# Reading a helical minibinder against a NUDIX hydrolase, one trial at a time

Target, a NUDIX hydrolase from Actinomycetes (the sequence may be one domain of it): MEEFVDLVNANGEAVLRHVPRSEVRRRKNELISQGLFQPIVIVVVFDDDDRVIAQVRGTSKGDDGALEIDHVCGVVAAGEAWEEAGRREAAEEVGVELADLELIEQRVNVYQRYRSLAVARALGDPKVVNPHEVSRVFRASPEELRTMQADAASFVRGFFDDLNMALVRRHRLESALGVSMVPHGGRSA

Starting binder, a 63-residue minibinder: MERKVTEEEKKILEELKKETNSAMVAVNKLAQAMGDPDDPGIHRMDRSLGATLAAIDALLARS

NUDIX hydrolases are a broad enzyme family, best known for cleaving nucleoside diphosphates linked to other groups. Every structure and every binding outcome below is computed; nothing here has been measured, and whether any of these designs really binds is unknown.

The binder uses two helices and the loop between them. On the target, the site combines a strand stretch (F37, E105, R107, V108), loop residues (A10, N11, G35, N109, V110, Y111, Q112, R157) and helix residues (N29, I32, S33, D161). It is a mixed surface: greasy patches, exposed polar groups and two arginines.

In the starting model, binder helix 1 lies over the target's F37, V108 to Q112 and N29 to S33, with N28 in the middle. The binder's loop residue D38 pairs with the target's R157, and D46 on helix 2 pairs with the target's R107. Each trial below is compared with the baseline, meaning the best design so far.

## 1. K18→D, Q32→V, S48→A

K18→D, Q32→V and S48→A together are a predicted loss for binding, so the baseline stays as it was. K18 (helix 1) and S48 (helix 2) make no lasting contact with the target. D18 gains only a faint touch on the target's N11, and A48 gains nothing. Q32, near the end of helix 1, lies against the target's N29 and I32; V32 keeps only I32. Binder N28 also trades its contact with the target's V110 for one with Q112. Valine can't hydrogen-bond through its side chain, which may hurt beside N29, but three substitutions came together and none can be singled out.

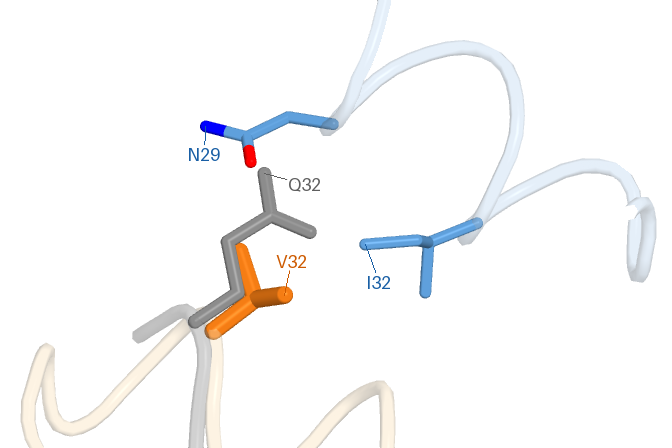
Close-up of Q32→V, with the old side chain in gray, the new one in orange, and the target's N29 and I32 in blue. Each close-up shows one of several predicted models, with close polar atoms joined by dashes; the text goes by what most predictions agree on, which may be fewer bonds.

## 2. S48→A

S48→A, when placed in the baseline, is predicted to leave binding to the target where it was. The baseline doesn't change. S48 sits on helix 2 without reaching the target, and the smaller A48 doesn't reach it either. Swapping a small side chain for another away from the contact surface probably has little to act on. This also makes S48→A an unlikely source of the loss in trial 1.

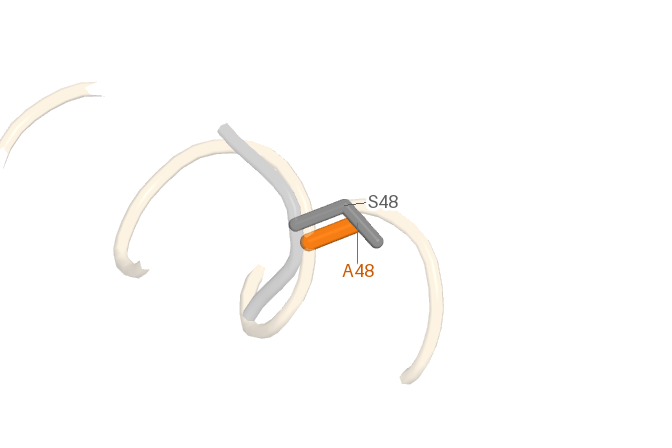
Close-up of S48→A, with no target residue close enough to be drawn.

## 3. N28→D, A31→F, Q32→M

N28→D, A31→F and Q32→M in the binder are expected to lower affinity for the target by a large margin. The baseline stays. All three sit on helix 1. N28 rests against the target's F37 and V110, and its side chain hydrogen-bonds to the backbone of N109 and Q112. A31 only grazes V110, while Q32 covers N29 and I32. With the substitutions in, the model gives no placement firm enough to read new contacts from. A bulky phenylalanine for a small alanine and a charged aspartate for a neutral asparagine are both plausible problems, but this trial doesn't separate them.

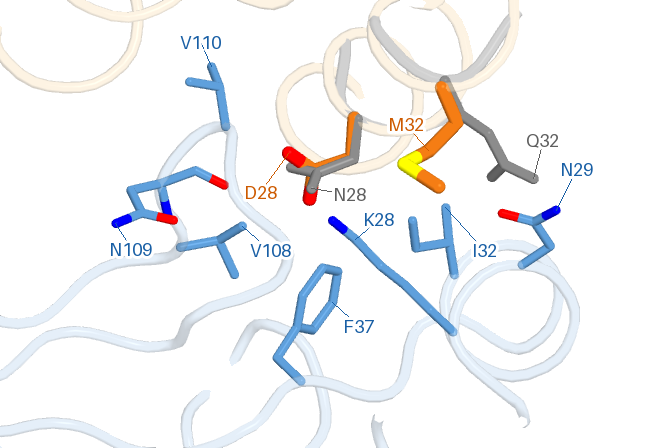
Close-up of N28→D and Q32→M, the variant laid onto the earlier design's pose, with the target's K28, N29, I32, F37, V108, N109 and V110.

## 4. Q32→V, H43→Q

Q32→V with H43→Q — predicted call: no difference. The baseline is kept. V32 again holds I32 and gives up N29. H43, on helix 2, hydrogen-bonds to the target's Y111 and lies against Y111 and R157; Q43 keeps the hydrogen bond but loses the rest. Around them, binder N28 moves from V110 to Q112, P37 picks up V110, and D38 no longer lies against Y111. Glutamine is polar like histidine, which may be why the Y111 bond survives. Since Q32→V is tolerated in this pair, K18→D looks the more suspect part of trial 1, though no trial tests it alone.

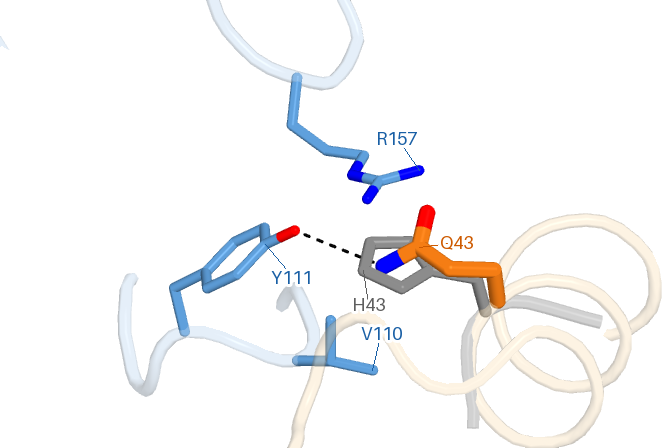
Close-up of H43→Q, with the target's V110, Y111 and R157.

## 5. A31→V

A31→V is a predicted gain for binding, and the variant becomes the new baseline. Position 31 is on helix 1, where both the old alanine and the new valine only graze the target's V110. Elsewhere the model loses contacts: D38 no longer lies against Y111, and H43 loses both its hydrogen bond and its packing there. The listed contacts therefore don't explain the gain. Valine's extra bulk near a greasy target residue may help a little, but that is a guess.

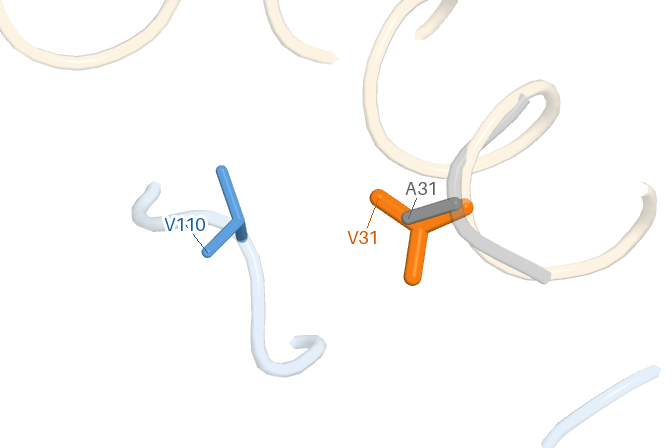
Close-up of A31→V, with the target's V110.

## 6. V25→R, N28→E, D38→N

V25→R, N28→E and D38→N, when placed in the baseline, are predicted to shift binding to the target strongly and unfavorably. The A31→V design remains the baseline. On helix 1, V25 lies on the target's F37, while R25 reaches I32 and Q112 instead. E28 still touches V110 and adds Q112, but loses F37 and the hydrogen bonds to the backbone of N109 and Q112. In the loop, D38 has a salt bridge to R157 and a hydrogen bond to Y111; N38 just brushes R157. The binder also shifts, and N21 loses A10 and N11. Neutral asparagine can't form a salt bridge with R157, a likely cost, though not one that can be split from the other two.

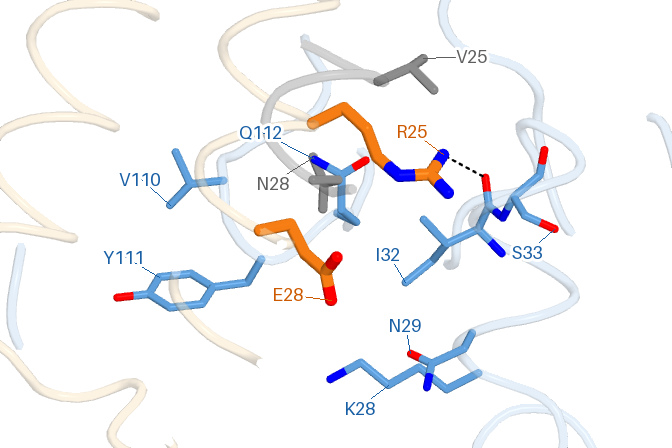
Close-up of N28→E and V25→R, with the target's K28, N29, I32, S33, V110, Y111 and Q112.

## 7. N28→E

N28→E in the binder is expected to lower affinity for the target, and by a lot. The baseline stays. This time the substitution is alone, so the predicted damage belongs to it. N28 fills a central spot on helix 1, touching the target's F37 and V110 and hydrogen-bonding to the backbone of N109 and Q112. With E28, the model finds no dependable placement for the binder. Glutamate is longer and carries a negative charge, and either could disturb a spot that suits a short, neutral amide.

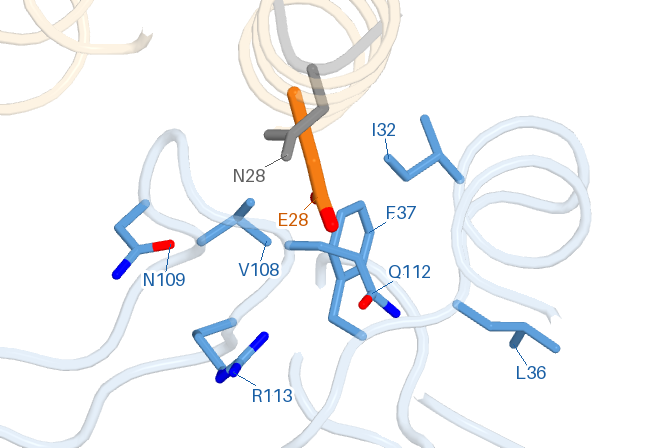
Close-up of N28→E, the variant laid onto the earlier design's pose, with the target's I32, L36, F37, V108, N109, Q112 and R113.

## 8. N21→K, Q32→L, D46→G

N21→K, Q32→L and D46→G — predicted call: much worse. The baseline is unchanged. N21, on helix 1, contacts the target's A10 and hydrogen-bonds to its backbone and to N11. Q32 hydrogen-bonds to N29 and lies over N29 and I32. D46, on helix 2, forms a salt bridge with R107 and touches V110. The variant has no settled pose, so no replacement contacts can be described. Glycine has no side chain to answer R107's charge, and leucine can't hydrogen-bond to N29; how much each matters is left open.

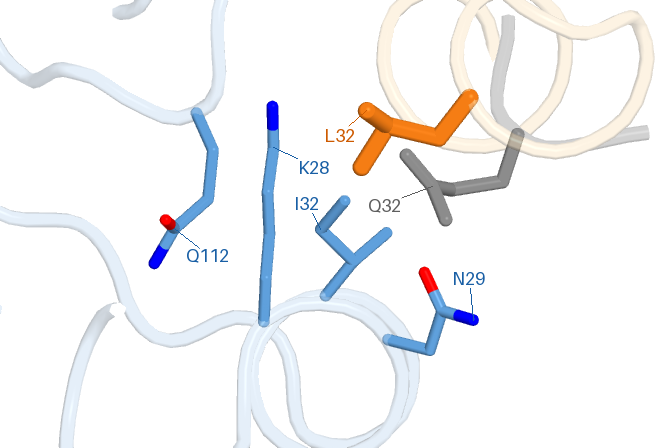
Close-up of Q32→L, the variant laid onto the earlier design's pose, with the target's K28, N29, I32 and Q112.

## 9. V27→T, D46→E

V27→T with D46→E is predicted to be binding-neutral, so the baseline carries on. V27, on helix 1, only skims the target's V110, and T27 sits against it more firmly. E46 keeps the salt bridge to R107, adds one to R157, touches N109 and V110, and hydrogen-bonds to V110's backbone. The pose shifts, though: N21 lets go of A10 and N11, and V25 leaves F37. Glutamate keeps aspartate's negative charge, which probably helps hold R107, while the losses on helix 1 may offset the new contacts.

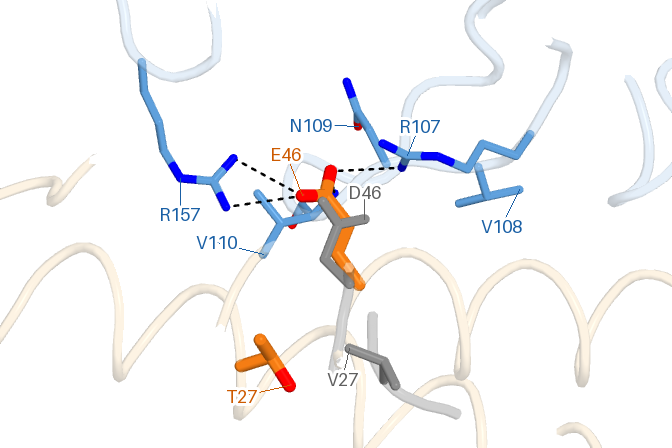
Close-up of D46→E and V27→T, with the target's R107, V108, N109, V110 and R157.

## 10. D46→Q

D46→Q, when placed in the baseline, is predicted to shift binding to the target unfavorably and by a large amount. The baseline stays. Q46 still touches the target's V110 and gains a hydrogen bond to its backbone, but the salt bridge to R107 is gone and the binder adopts a different pose. This is a single substitution, so the result is its own. Glutamine is close to glutamate in size but has no charge, which suggests that the negative charge facing R107 is what matters here.

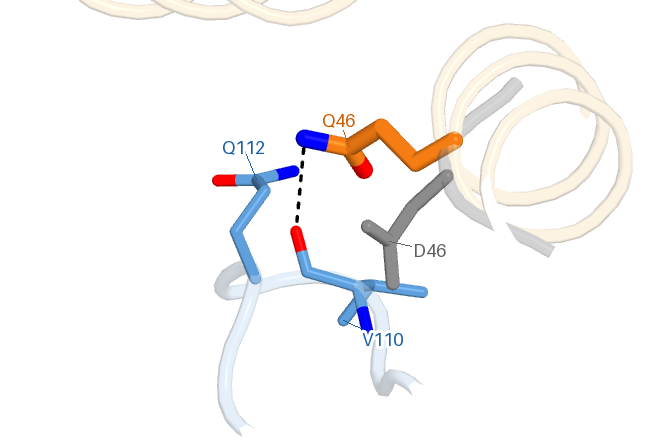
Close-up of D46→Q, the old binder laid onto the new pose, with the target's V110 and Q112.

## 11. D38→E, R47→Y

D38→E with R47→Y in the binder is expected to lower affinity for the target severely. The baseline holds. D38, in the loop, hydrogen-bonds to the target's Y111 and pairs with R157. R47, on helix 2, lightly touches D161. The model offers no reliable pose for the variant. E38 keeps the negative charge but is longer, and Y47 removes a positive charge near the target's acidic D161. Either could contribute, and the pair doesn't show which.

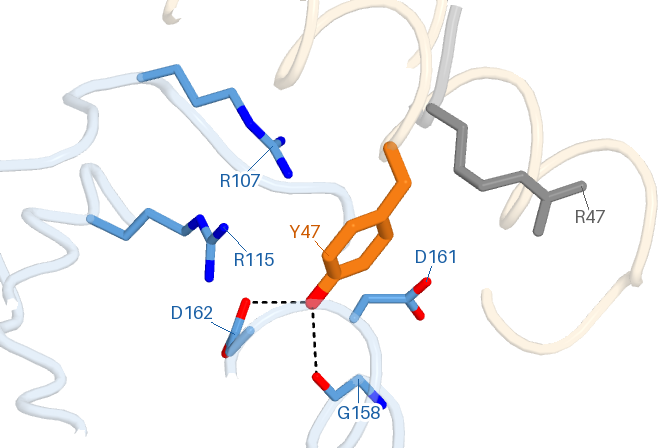
Close-up of R47→Y, with the target's R107, R115, G158, D161 and D162.

## 12. L13→A, G50→A

L13→A with G50→A — predicted call: better. The pair joins A31→V in the new baseline. L13, on helix 1, has no lasting contact with the target, and neither does A13. G50, on helix 2, only brushes E105 and R107, while A50 settles against R107. One oddity is that binder R47 now comes close to R107, like charge near like. The small methyl group of A50 gives R107 something to rest on, a reasonable source of the gain, but L13→A came along and its share is unknown.

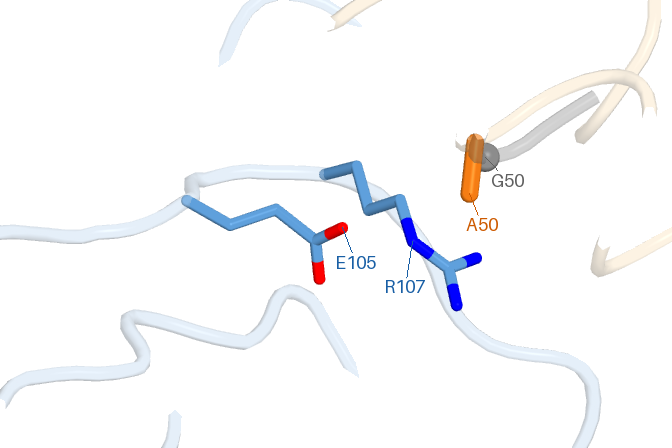
Close-up of G50→A, with the target's E105 and R107.

## 13. N21→L, N28→Q, D38→N

N21→L, N28→Q and D38→N are a large predicted loss for binding. The baseline stays. On helix 1, L21 leaves A10 and N11 for G35 and F37. Q28 touches V110 and Y111 and hydrogen-bonds to Q112, but loses F37 and the bond to N109's backbone. In the loop, N38 gives up Y111 and R157 for a faint touch on Q149. The pose shifts, and new contacts such as a salt bridge from R47 to E105 don't rescue the prediction. N38 lacks the charge to pair with R157, a likely part of the loss, but the three substitutions aren't separated.

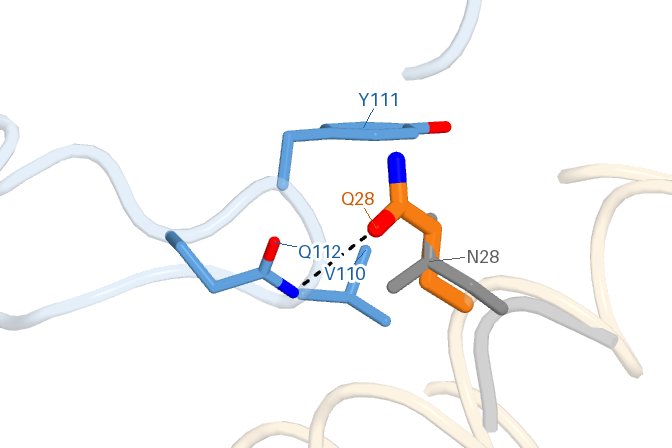
Close-up of N28→Q, the old binder laid onto the new pose, with the target's V110, Y111 and Q112.

## 14. Q32→S, P37→L

Q32→S with P37→L, when placed in the baseline, is predicted to shift binding to the target unfavorably and strongly. The baseline is kept. S32 still hydrogen-bonds to the target's N29 but no longer lies against it. P37, in the loop, rests on Y111, whereas L37 touches nothing lasting, and neighboring D38 loses its hydrogen bond to Y111. New contacts from M24 and V27 to V110, and a salt bridge from binder D36 to the target's K28, don't make up for this. Serine is shorter than glutamine, which fits the thinner contact at N29; the split between the two substitutions is unknown.

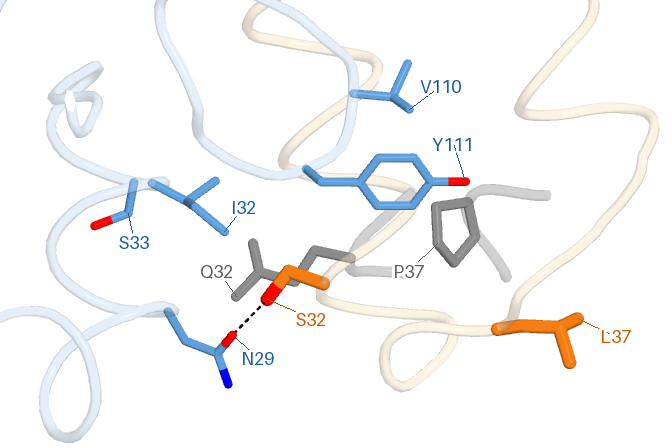
Close-up of Q32→S and P37→L, with the target's N29, I32, S33, V110 and Y111.

## 15. M24→L, Q32→I

M24→L with Q32→I in the binder is expected to lower affinity for the target. The baseline doesn't move. M24, on helix 1, covers the target's V108 and N109; L24 touches R107 instead. I32 gives up N29, hydrogen bond included, for Q112. Nearby, N28 loses F37 and V110, and K29 loses S33, while V31 and P37 gain V110. Isoleucine is greasy and can't replace glutamine's hydrogen bond to N29, which may be part of the cost, but M24→L may share it.

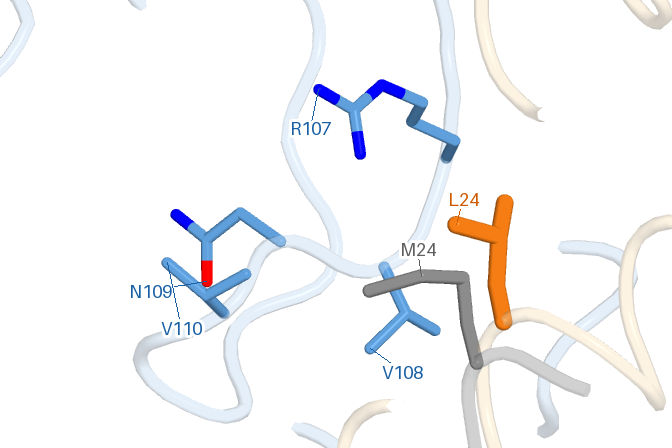
Close-up of M24→L, with the target's R107, V108, N109 and V110.

## 16. M24→K

M24→K — predicted call: much worse. The baseline stays, and with one substitution the result is unambiguous in origin. M24 is an uncharged, flexible side chain lying on the target's V108 and N109. With K24 the model no longer commits to a pose. Lysine puts a positive charge next to greasy V108 and close to positively charged R107, a poor match on both counts.

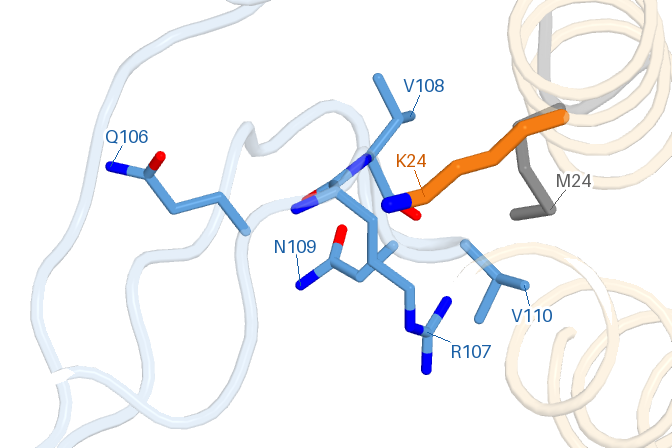
Close-up of M24→K, the variant laid onto the earlier design's pose, with the target's Q106, R107, V108, N109 and V110.

## 17. S22→Q, H43→Q, M45→L

S22→Q, H43→Q and M45→L are a predicted gain for binding, and all three enter the new baseline. Q22, on helix 1, lightly touches the target's A10, where S22 reached nothing. On helix 2, H43 hydrogen-bonds to D161 in the previous baseline, while Q43 bonds to Y111. Position 45 has no lasting target contact before or after. R47 also no longer crowds R107, and easing that like-charge contact may help. The contacts don't say which substitution deserves the credit.

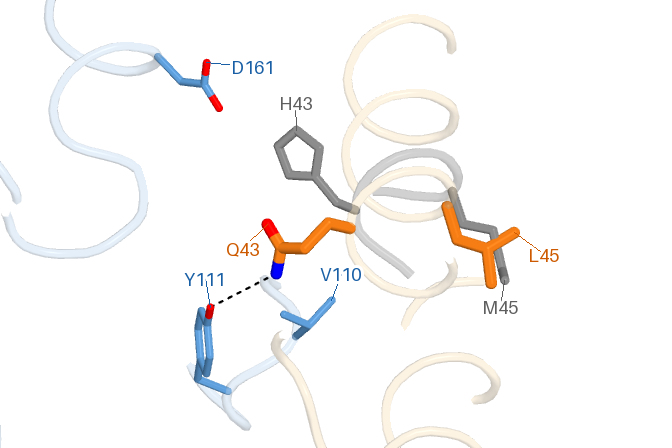
Close-up of H43→Q and M45→L, with the target's V110, Y111 and D161.

## 18. M24→F

M24→F, when placed in the baseline, is predicted to leave binding to the target where it was, so the baseline stands. F24 keeps V108 and swaps N109 for R107. V25 loses G35, and Q43 loses its hydrogen bond to Y111. Phenylalanine is uncharged and greasy like methionine, which may be why this position accepts it and not lysine.

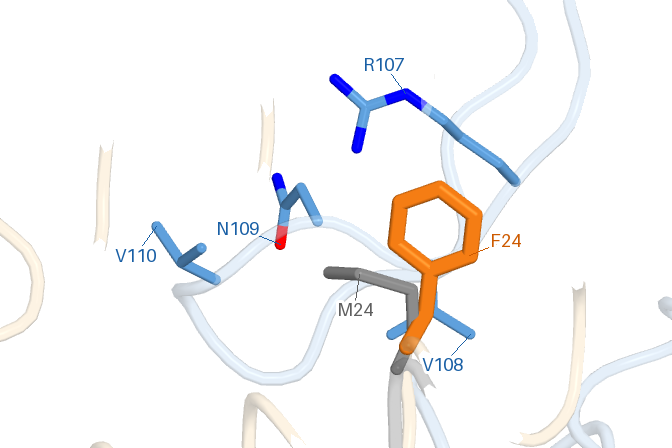
Close-up of M24→F, with the target's R107, V108, N109 and V110.

## The overall best design

The best design is the baseline from trial 17. It carries L13→A, S22→Q, A31→V, H43→Q, M45→L and G50→A, and its binding is predicted to be far better than the starting binder's.

Final binder: MERKVTEEEKKIAEELKKETNQAMVAVNKLVQAMGDPDDPGIQRLDRSLAATLAAIDALLARS

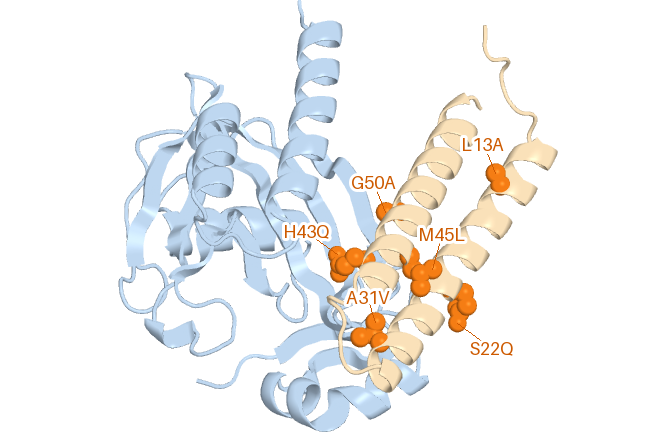
The whole final complex, with the target in pale blue, the binder in pale orange, and the side chains that differ from the start as orange spheres.

## What this target wants from a binder

The predictions favor keeping a short, neutral asparagine at binder position 28, where it meets F37, V110 and the backbone of N109 and Q112. Glutamate fails there on its own, and aspartate and glutamine appear only in losing combinations. Position 46 wants a negative charge facing R107: glutamine alone is a large predicted loss, while glutamate is neutral alongside V27→T. Position 24 wants an uncharged, greasy side chain over V108. Methionine and phenylalanine are predicted equal, lysine is strongly disfavored, and leucine is unresolved because it came with Q32→I.

Other positions carry more doubt. D38 pairs with R157, and each replacement, even glutamate, sits in a losing group, so aspartate is the safe choice. N21 and P37 also look worth keeping, again only on grouped evidence. At position 32, glutamine's bond to N29 seems useful, yet valine is tolerated in one pair.

Small adjustments at the edges are where the predicted gains appear. Valine at 31 helps by itself, for reasons the contacts don't show. Alanine at 50, against R107, and glutamine at 43, near Y111, belong to winning groups. What to avoid is a positive charge at 24, the loss of negative charge at 46, and a longer, charged side chain at 28.